# Shaping a nanobody against a YubB ferredoxin-like domain

The target is a YubB ferredoxin-like domain-containing protein from Sphingomonadales.

Target sequence, possibly a single domain: MADHFIQGSFAFTCSIAEAALIEEAWQLAADLMGDFKPAPLSDELLAVFPPTIANNPISGFTAIFDDTNFPDFGADIRVESSTDDPMTSSVTIYSTIDFQPWPIAGLIQRCCQSSLAIAPVGFDWSFTCTKPYLDSFGGGWCAVFPDRIEIEFTREALSKALEGGIS

Starting nanobody, numbered sequentially rather than by an antibody scheme: EVQLLESGGGEVQPGGSLRLSCAASGFTFSSYIMSWYRQAPGKQREWVSHIYDGWYIRYAESVKGRFTISRDNAKNTLYLQMSSLRAEDTAVYYCARRDLKTFPPAFVWGQGTLVTVKP

Here is the predicted structure of the unmutated complex.
Amino acid sequence: MADHFIQGSFAFTCSIAEAALIEEAWQLAADLMGDFKPAPLSDELLAVFPPTIANNPISGFTAIFDDTNFPDFGADIRVESSTDDPMTSSVTIYSTIDFQPWPIAGLIQRCCQSSLAIAPVGFDWSFTCTKPYLDSFGGGWCAVFPDRIEIEFTREALSKALEGGIS
Amino acid sequence: EVQLLESGGGEVQPGGSLRLSCAASGFTFSSYIMSWYRQAPGKQREWVSHIYDGWYIRYAESVKGRFTISRDNAKNTLYLQMSSLRAEDTAVYYCARRDLKTFPPAFVWGQGTLVTVKP
Repeated sequence: MADHFIQGSFAFTCSIAEAALIEEAWQLAADLMGDFKPAPLSDELLAVFPPTIANNPISGFTAIFDDTNFPDFGADIRVESSTDDPMTSSVTIYSTIDFQPWPIAGLIQRCCQSSLAIAPVGFDWSFTCTKPYLDSFGGGWCAVFPDRIEIEFTREALSKALEGGIS
Repeated sequence: EVQLLESGGGEVQPGGSLRLSCAASGFTFSSYIMSWYRQAPGKQREWVSHIYDGWYIRYAESVKGRFTISRDNAKNTLYLQMSSLRAEDTAVYYCARRDLKTFPPAFVWGQGTLVTVKP
């Protein structure tokens, strides 16, 4: 039996306040996955994830996930003070198992508007398999801008390249 | 015109099985993530599963190990094999085309097929 993985590891710089918001969101996801009642959400988190369902304060946050009942980033996070600027944080997000690019990109976009206005955040990921099955390898990349998220998969990019060679 | 036409819904006993199909037309089927959603009466529509290619496949936690999504790109058809069905699986099931490159994703929806698991 083959095992399939989605793997990614990247870091970016944002403000201390933005990093704190990301850490709060990560903890909220972990609490919800563990079926634990979360602490009341901060005003800052509610501002970036305003509720989409009446009387459900977490509904704006869970809406960035496919499974709104199990909000899983599929990754771990590490936040450290930036060595280049003590007024900023370095945020590392990583997984070798089930890296979830869409909710991660959505989180960065919502939480990091000020830093994204200075520079966009990009990352990539891979699809891998323990056996050399056809169509079991690939990846994608993502670019997060203040006003949009651009996502591309290697298979789609390859398909377009093969079509463009004909014209 | 993009069309998604679900079929295969019906009544089933607890522990039973059903296979849903979704016939797609009007677009390049293989270029999109295809998804199943469901909506029980009085509840919000919830994600069930999605598939891009033969192995980039994800399931909602509530259905893991019981449901299997697949697609046949030659037939432009999406499938959902449901097994070990429970009363809480009763819902209208929707086929959806999810844009590969956008966030939040853009969807095109089918009309749905009703699955009823008898108590």

All structures and binding effects here are computed predictions, not experimental measurements.

## CDR3 and its neighbours at the acidic patches

The starting nanobody serves as the reference, and the first design makes two substitutions in it, S31E and R98K. Ser31, in CDR1, grazes target Glu156, while Arg98, in CDR3, forms a salt bridge with target Asp66 and lies against Trp102. Predicted affinity is far lower. Glu31 finds no stable partner, and Lys98 keeps the salt bridge but leaves the tryptophan. Arginine's flat guanidinium group may suit that ring better than lysine's amine does, although the added acid could also contribute.

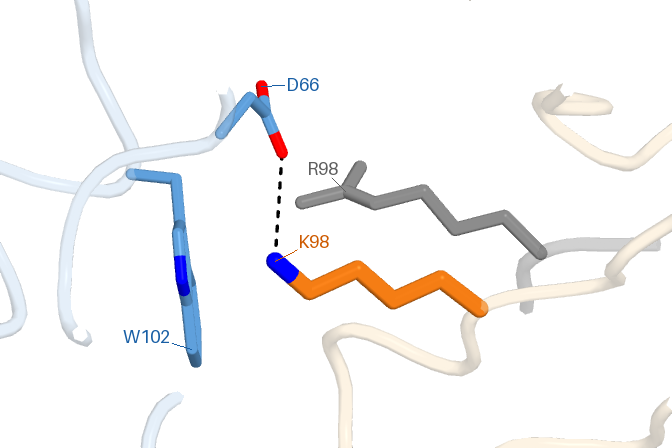
R98K beside target Asp66 and Trp102, with the old side chain gray, the new one orange and target residues blue. Only one of the repeated predictions is pictured each time, with dashes for its possible hydrogen bonds; the discussion ignores those that don't recur across predictions.

Next come Y52F in CDR2 and K101W in CDR3. Tyr52 rests against target Phe153, and Lys101 pairs with target Glu152 while sitting near the like-charged Lys160. Predicted affinity is lower than the reference's. Phe52 touches target Phe153 and Arg155, and Trp101 lies against Glu152 with no charge to offer it. Either the missing hydroxyl or the bulky ring among charged residues could be responsible.

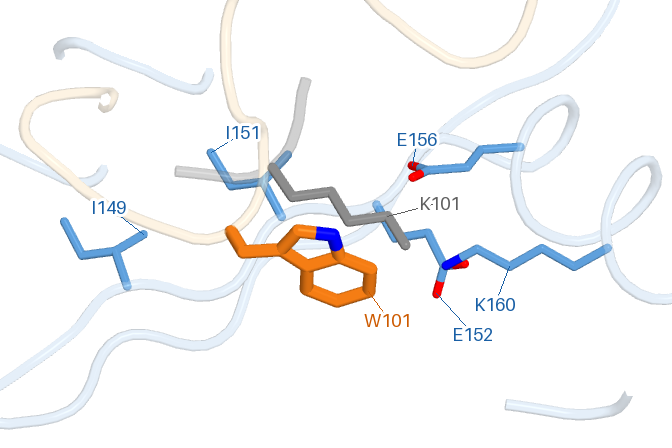
K101W among target Ile149, Ile151, Glu152, Glu156 and Lys160.

K101N alone replaces the same lysine between target Glu152 and Lys160. Predicted affinity is about the same, so the reference stands. Asn101 hydrogen-bonds to target Glu156. The new bond and the relief of repulsion plausibly offset the lost salt bridge.

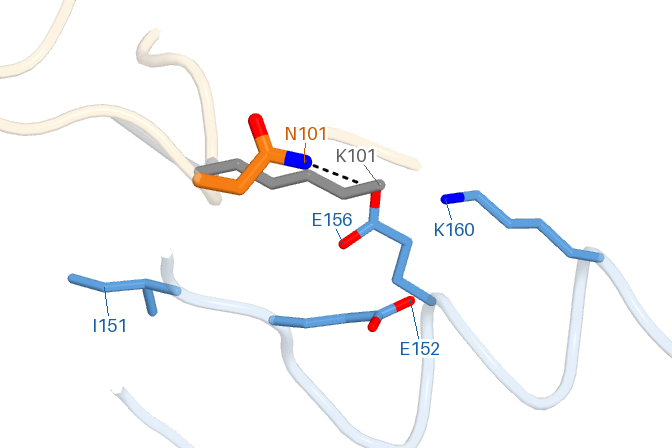
K101N with target Ile151, Glu152, Glu156 and Lys160.

L100I and F103Y alter two hydrophobic CDR3 residues. Leu100 contacts target Phe153 and Glu156, and Phe103 sits among target Ile64, Trp102, Gly106 and Ile149. Predicted affinity is essentially unchanged, and neither substitution is kept. Ile100 loses Glu156 and Tyr103 loses Ile64, but their other partners remain, which may explain the tolerance.

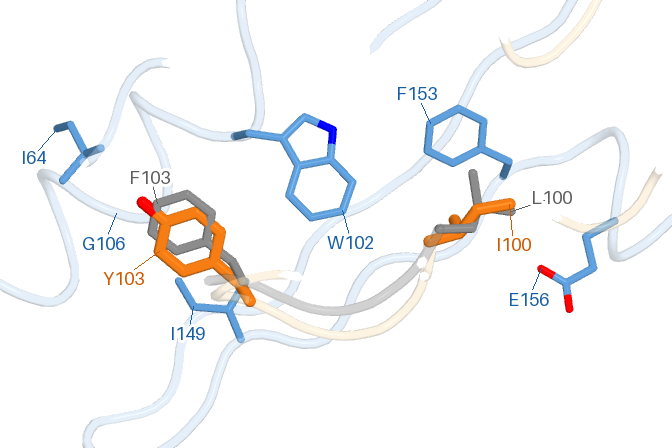
L100I and F103Y with target Ile64, Trp102, Ile149, Phe153 and Glu156.

R58L and R98A replace two arginines. Arg58, in CDR2, makes a salt bridge to target Asp98 and a hydrogen bond to Gln100; the binder's Arg98 engages target Asp66 and Trp102. This design has much lower predicted affinity. Leu58 only brushes Gln100, and Ala98 makes no lasting contact. Removing two positive partners from an acidic surface is the likely cost, despite a new hydrogen bond from binder His50 to Asp66.

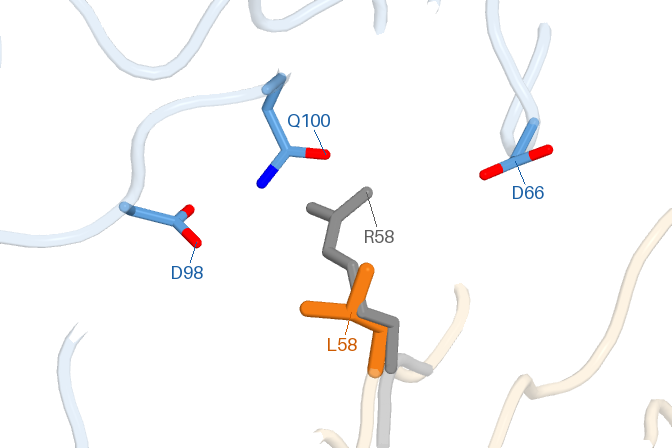
R58L near target Asp66, Asp98 and Gln100.

D53Y, in CDR2, is paired with K101N. Asp53 forms a salt bridge with target Arg155, as Lys101 does with target Glu152. Predicted affinity is higher, and this design becomes the reference. Tyr53 lies against Arg155, while Asn101 touches Glu152 and hydrogen-bonds to target Glu156 and the Phe153 backbone. Because K101N alone is neutral, the gain probably comes from Tyr53 or from the combination. An aromatic ring can offer arginine a broad surface, whereas an exposed salt bridge competes with water.

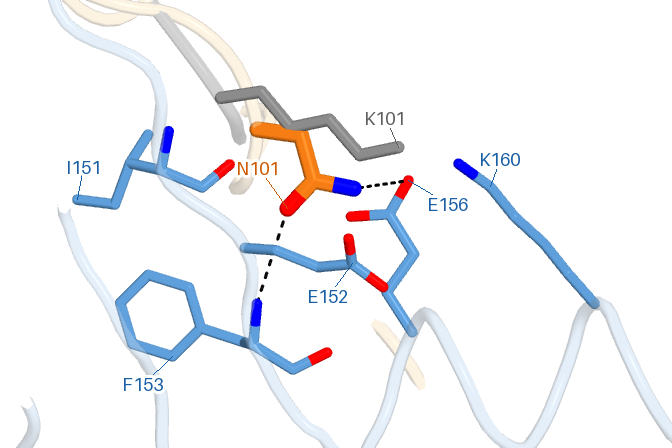
K101N with target Ile151, Glu152, Phe153, Glu156 and Lys160.

S31E returns, now with L100F. In this reference, Ser31 hydrogen-bonds to target Ser159, and Leu100 meets target Phe153 and Glu156. Predicted affinity stays level, and the reference is retained. Glu31 scarcely reaches Ser159, while Phe100 keeps both of leucine's partners and bonds through its backbone to target Trp102. Small gains and losses may cancel.

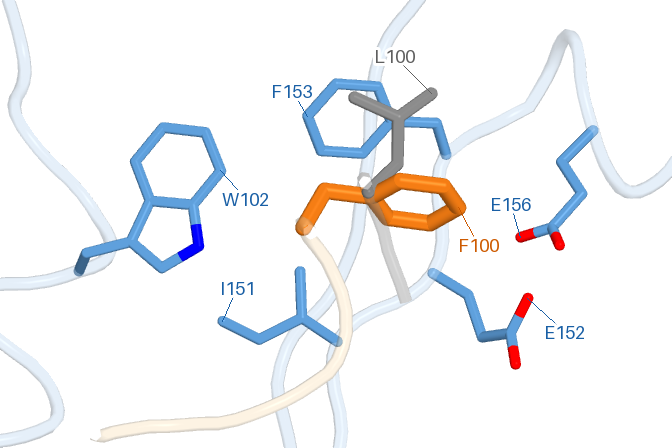
L100F with target Trp102, Ile151, Glu152, Phe153 and Glu156.

## CDR2 and the surface around target Arg155

Y52V and Y53A shrink adjacent side chains. Tyr52 contacts target Ile6 and Phe127, and Tyr53 leans on target Arg155. The result is far lower predicted affinity. Val52 now touches target Phe153 and Ala53 still reaches Arg155, but binder Phe103 loses target Trp102. The small side chains probably bury much less surface than the two rings.

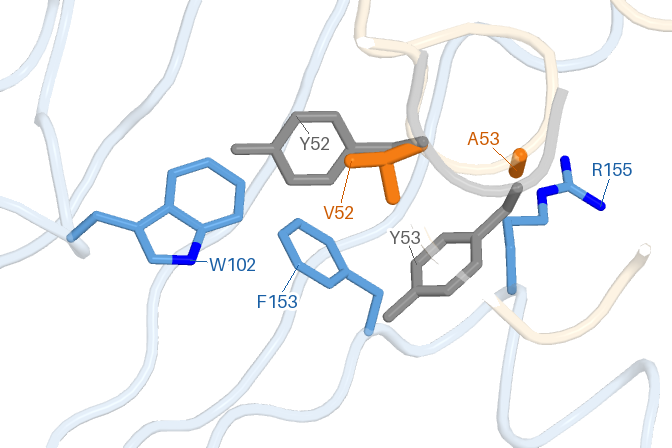
Y52V and Y53A near target Trp102, Phe153 and Arg155, with the old binder laid onto the new pose.

Y53D and W55G change the tyrosine on target Arg155 and a tryptophan that touches target His4 and Ser136 and bonds to the Asp135 backbone. Predicted affinity is much lower. The nanobody cannot be placed reliably on the target, so no new contacts can explain the result. Losing two aromatic side chains together is a plausible cause.

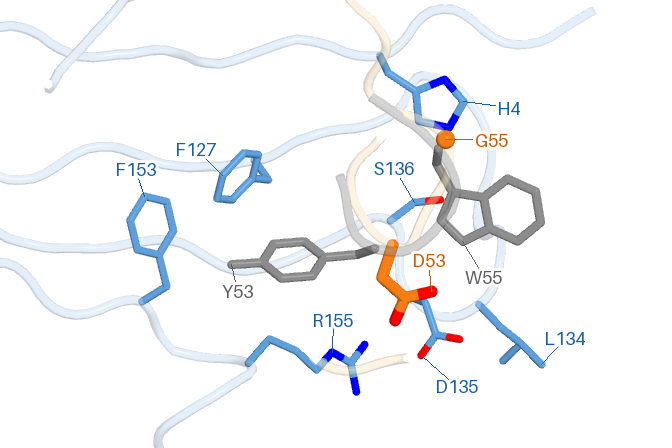
Y53D and W55G laid onto the earlier design's pose, near target His4, Phe127, Asp135, Ser136 and Arg155.

W55F changes only that tryptophan, beside target His4, Asp135 and Ser136. Predicted affinity is higher, and Phe55 joins the reference. The new ring nestles among target Phe127, Asp135, Ser136, Phe137 and Arg155, and binder Asn101 gains a bond to the target's Ile151 backbone. Phenylalanine's side chain cannot donate a hydrogen bond, so a better fit of the smaller ring seems to outweigh that loss.

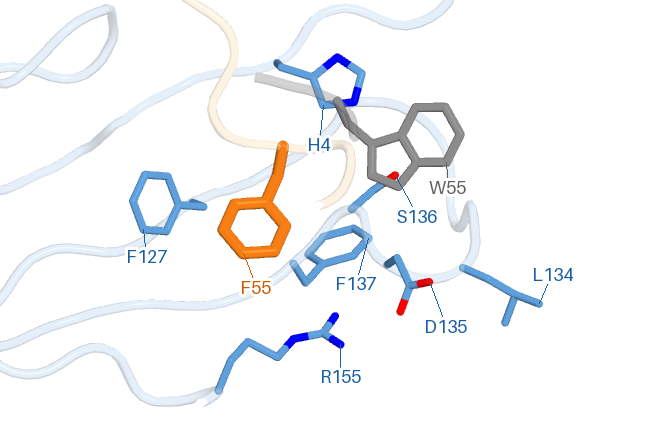
W55F with target His4, Phe127, Asp135, Ser136, Phe137 and Arg155.

## CDR1 and CDR3 around target Trp102 and Glu156

I33F in CDR1 and T102L in CDR3 enlarge two residues that only skim target Trp102; Ile33 also grazes target Phe153. Predicted affinity comes out lower. Phe33 contacts both rings more fully, while Leu102 remains marginal. Elsewhere, binder Arg58 loses a salt bridge to target Asp66, and binder Phe55 and Asn101 lose Phe137 and Ile151, respectively. Added bulk may improve local packing while disturbing the wider fit.

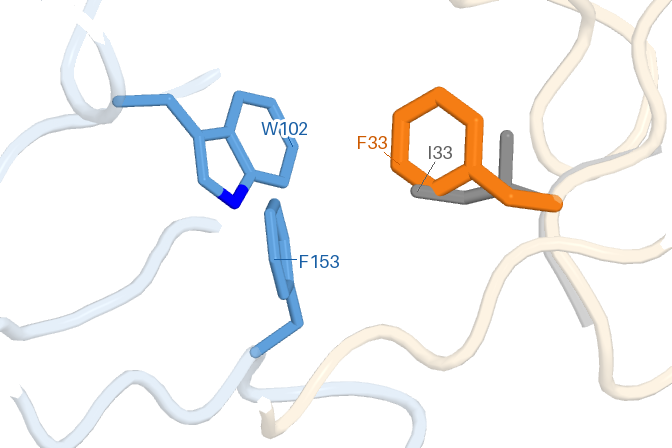
I33F beside target Trp102 and Phe153.

I33F is then combined with S31N. Ser31 has no consistent partner in the reference, and Ile33 lightly touches target Trp102 and Phe153. There is no clear change in predicted affinity, and neither substitution is carried forward. Asn31 hydrogen-bonds to target Ser159, but Phe33 only brushes Trp102 and Glu156. Contacts elsewhere come and go, apparently with little net effect.

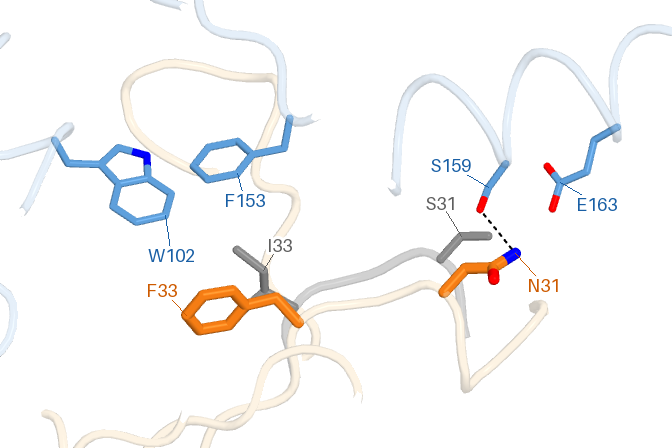
S31N and I33F with target Trp102, Phe153, Ser159 and Glu163.

N101W replaces the asparagine that bonds to target Glu156 and the Ile151 backbone. Predicted affinity is lower. Trp101 rests against Glu156 without either hydrogen bond, and binder Leu100 loses its contact with that glutamate. This single substitution suggests that polar interactions, which both lysine and asparagine supply, matter more here than a large ring.

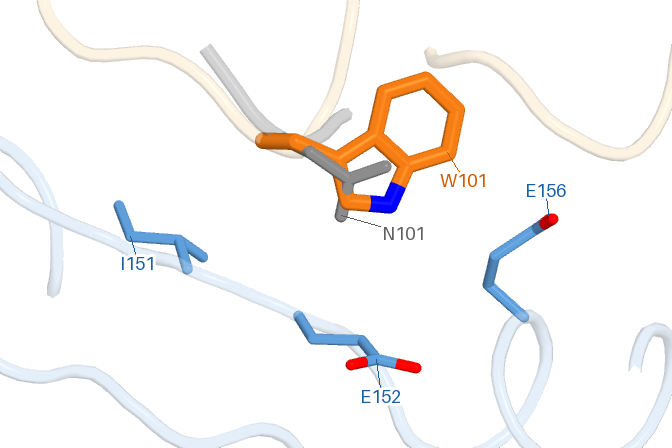
N101W beside target Ile151, Glu152 and Glu156.

## The loops facing target Asp135 and the nearby helix

Y53S and G54Y move a tyrosine one place along CDR2. Tyr53 contacts target Asp135 and Arg155, while Gly54 is just within reach of target His4 and Asp135. Predicted affinity is far lower. Ser53 retains only glancing contacts, and Tyr54 merely skims target Leu134 and Ser136. The relocated ring apparently cannot replace the old one, and losing glycine may also strain the turn.

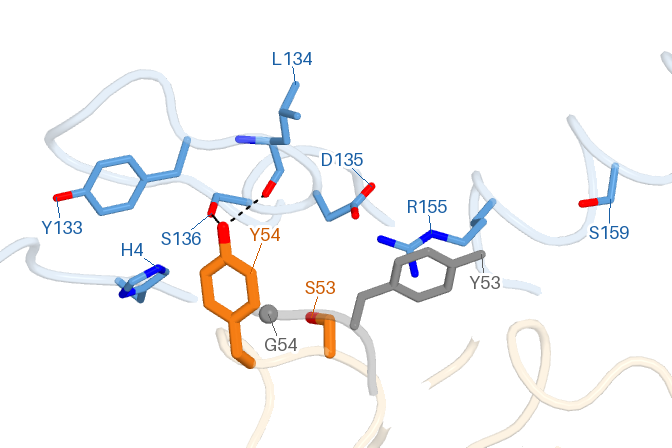
Y53S and G54Y with target His4, Leu134, Asp135, Ser136 and Arg155.

Y53Q and F55N put amides in place of two rings. Both rings touch target Asp135 and Arg155, and Phe55 also reaches target Phe127, Ser136 and Phe137. This pair also gives much lower predicted affinity. Gln53 stays against Arg155, but Asn55 makes only faint contact with target His4. Amides probably cannot reproduce the broad aromatic packing, though the two effects cannot be separated.

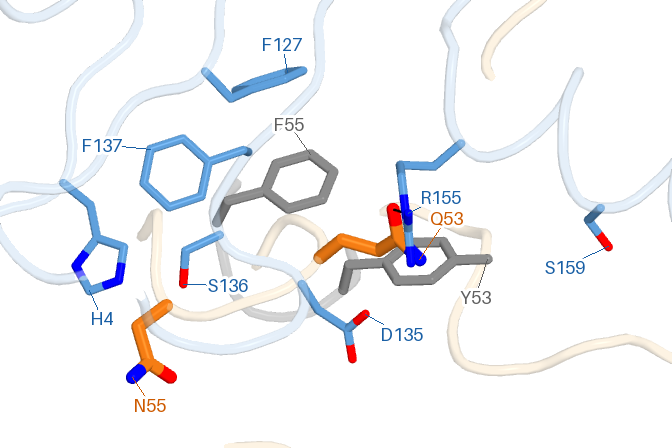
Y53Q and F55N with target His4, Phe127, Asp135, Phe137 and Arg155.

S30R in CDR1 accompanies L100S in CDR3. Ser30 has no regular target partner, and Leu100 lies against target Phe153 and Glu156. Predicted affinity is higher, and both substitutions enter the reference. Arg30 forms a salt bridge with target Asp135, despite the nearby positive Arg155. Ser100 touches target Trp102 and Phe153 and hydrogen-bonds to Glu156 through both side chain and backbone.

The nanobody also settles into a different position, with its Thr28 bonding to target Glu163, its Tyr32 meeting Glu156 and its His50 bonding to Asp66. Framework contacts with target Ile53 and Asn69 disappear. A small serine may let the loops reseat while the long arginine reaches a new partner, but neither can be credited alone.

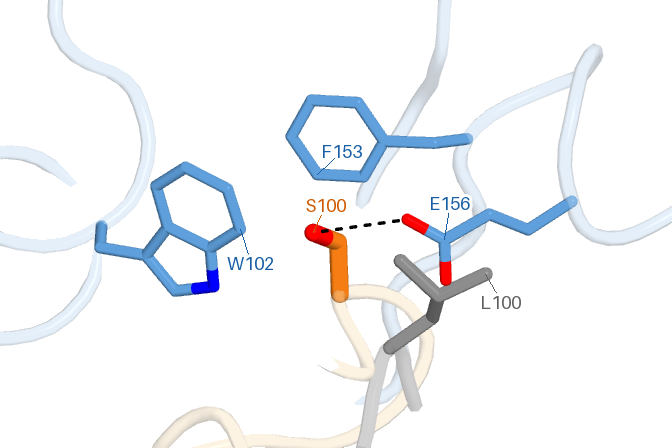
L100S beside target Trp102, Phe153 and Glu156.

I33L and D99I follow. Ile33 grazes target Trp102 and Glu156, and Asp99, in CDR3, sits near the like charge of that glutamate. Predicted affinity is lower than the reference's. Leu33 settles against Trp102, Ile99 has no stable partner, and the binder moves, breaking the bond from its His50 to target Asp66. Asp99 might support the loop's shape despite the apparent repulsion, but the contacts do not establish a cause.

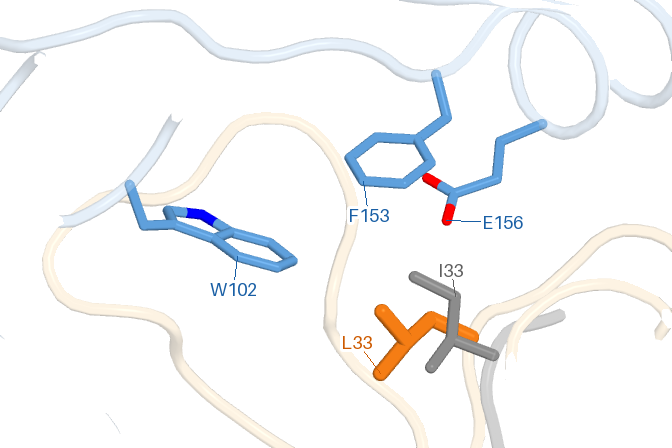
I33L near target Trp102, Phe153 and Glu156.

G54D and S100I replace two small residues. The Gly54 backbone now hydrogen-bonds to target His4, Asp135 and Ser136, while Ser100 bonds to target Glu156 and touches Trp102 and Phe153. The design has lower predicted affinity. Asp54 sits near the negative Asp135 without those backbone bonds, and Ile100 retains only Phe153. The binder shifts, losing its Arg30 salt bridge and its Thr28 and Tyr32 contacts. Charge repulsion and lost hydrogen bonds may both contribute.

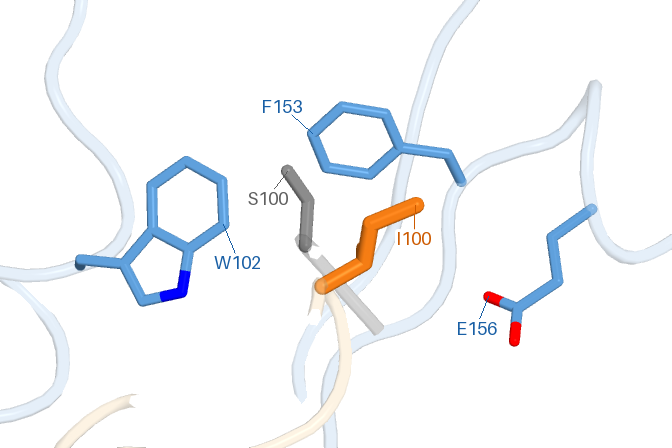
S100I beside target Trp102, Phe153 and Glu156.

## The whole interface

The best design carries S30R, D53Y, W55F, L100S and K101N. Its predicted affinity is far higher than the starting nanobody's, and its interface is modelled with confidence.

Final sequence: EVQLLESGGGEVQPGGSLRLSCAASGFTFRSYIMSWYRQAPGKQREWVSHIYYGFYIRYAESVKGRFTISRDNAKNTLYLQMSSLRAEDTAVYYCARRDSNTFPPAFVWGQGTLVTVKP

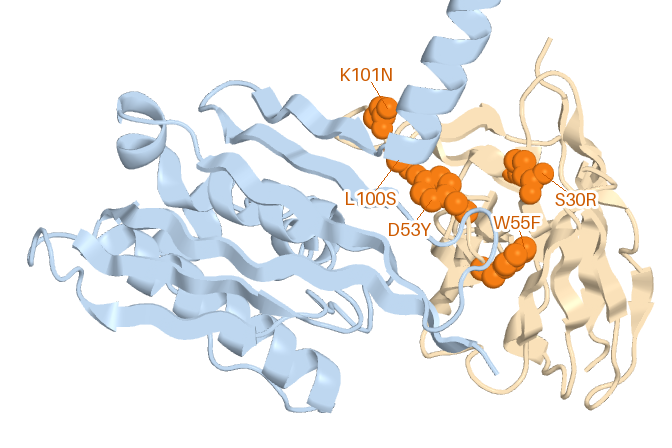
The final complex, with the target pale blue, the binder pale orange and side chains that differ from the start as orange spheres.

The predictions favor an aromatic CDR2: Tyr52 against target Ile6 and Phe127, Tyr53 across Phe127, Phe153, Arg155 and Glu156, and Tyr56 along His4 to Ile6. Phenylalanine is preferred to tryptophan at binder position 55, although its contacts are no longer evident in the final pose. Glycine at 54 lets the backbone bond to the target.

They also favor keeping binder Arg58 and Arg98 near target Asp66, and an aromatic residue at 103 near target Trp102 and Ile149. Small polar side chains, Ser100 and Asn101, suit the target's Glu152 to Glu156 stretch, with serine's benefit seen only alongside Arg30, which reaches target Asp135.

The computed results argue against stripping rings from CDR2, removing the arginine pair or placing tryptophan at 101. Replacing Gly54 also looks unfavorable, and changing Ile33 brings no gain, though both lessons rest on paired substitutions.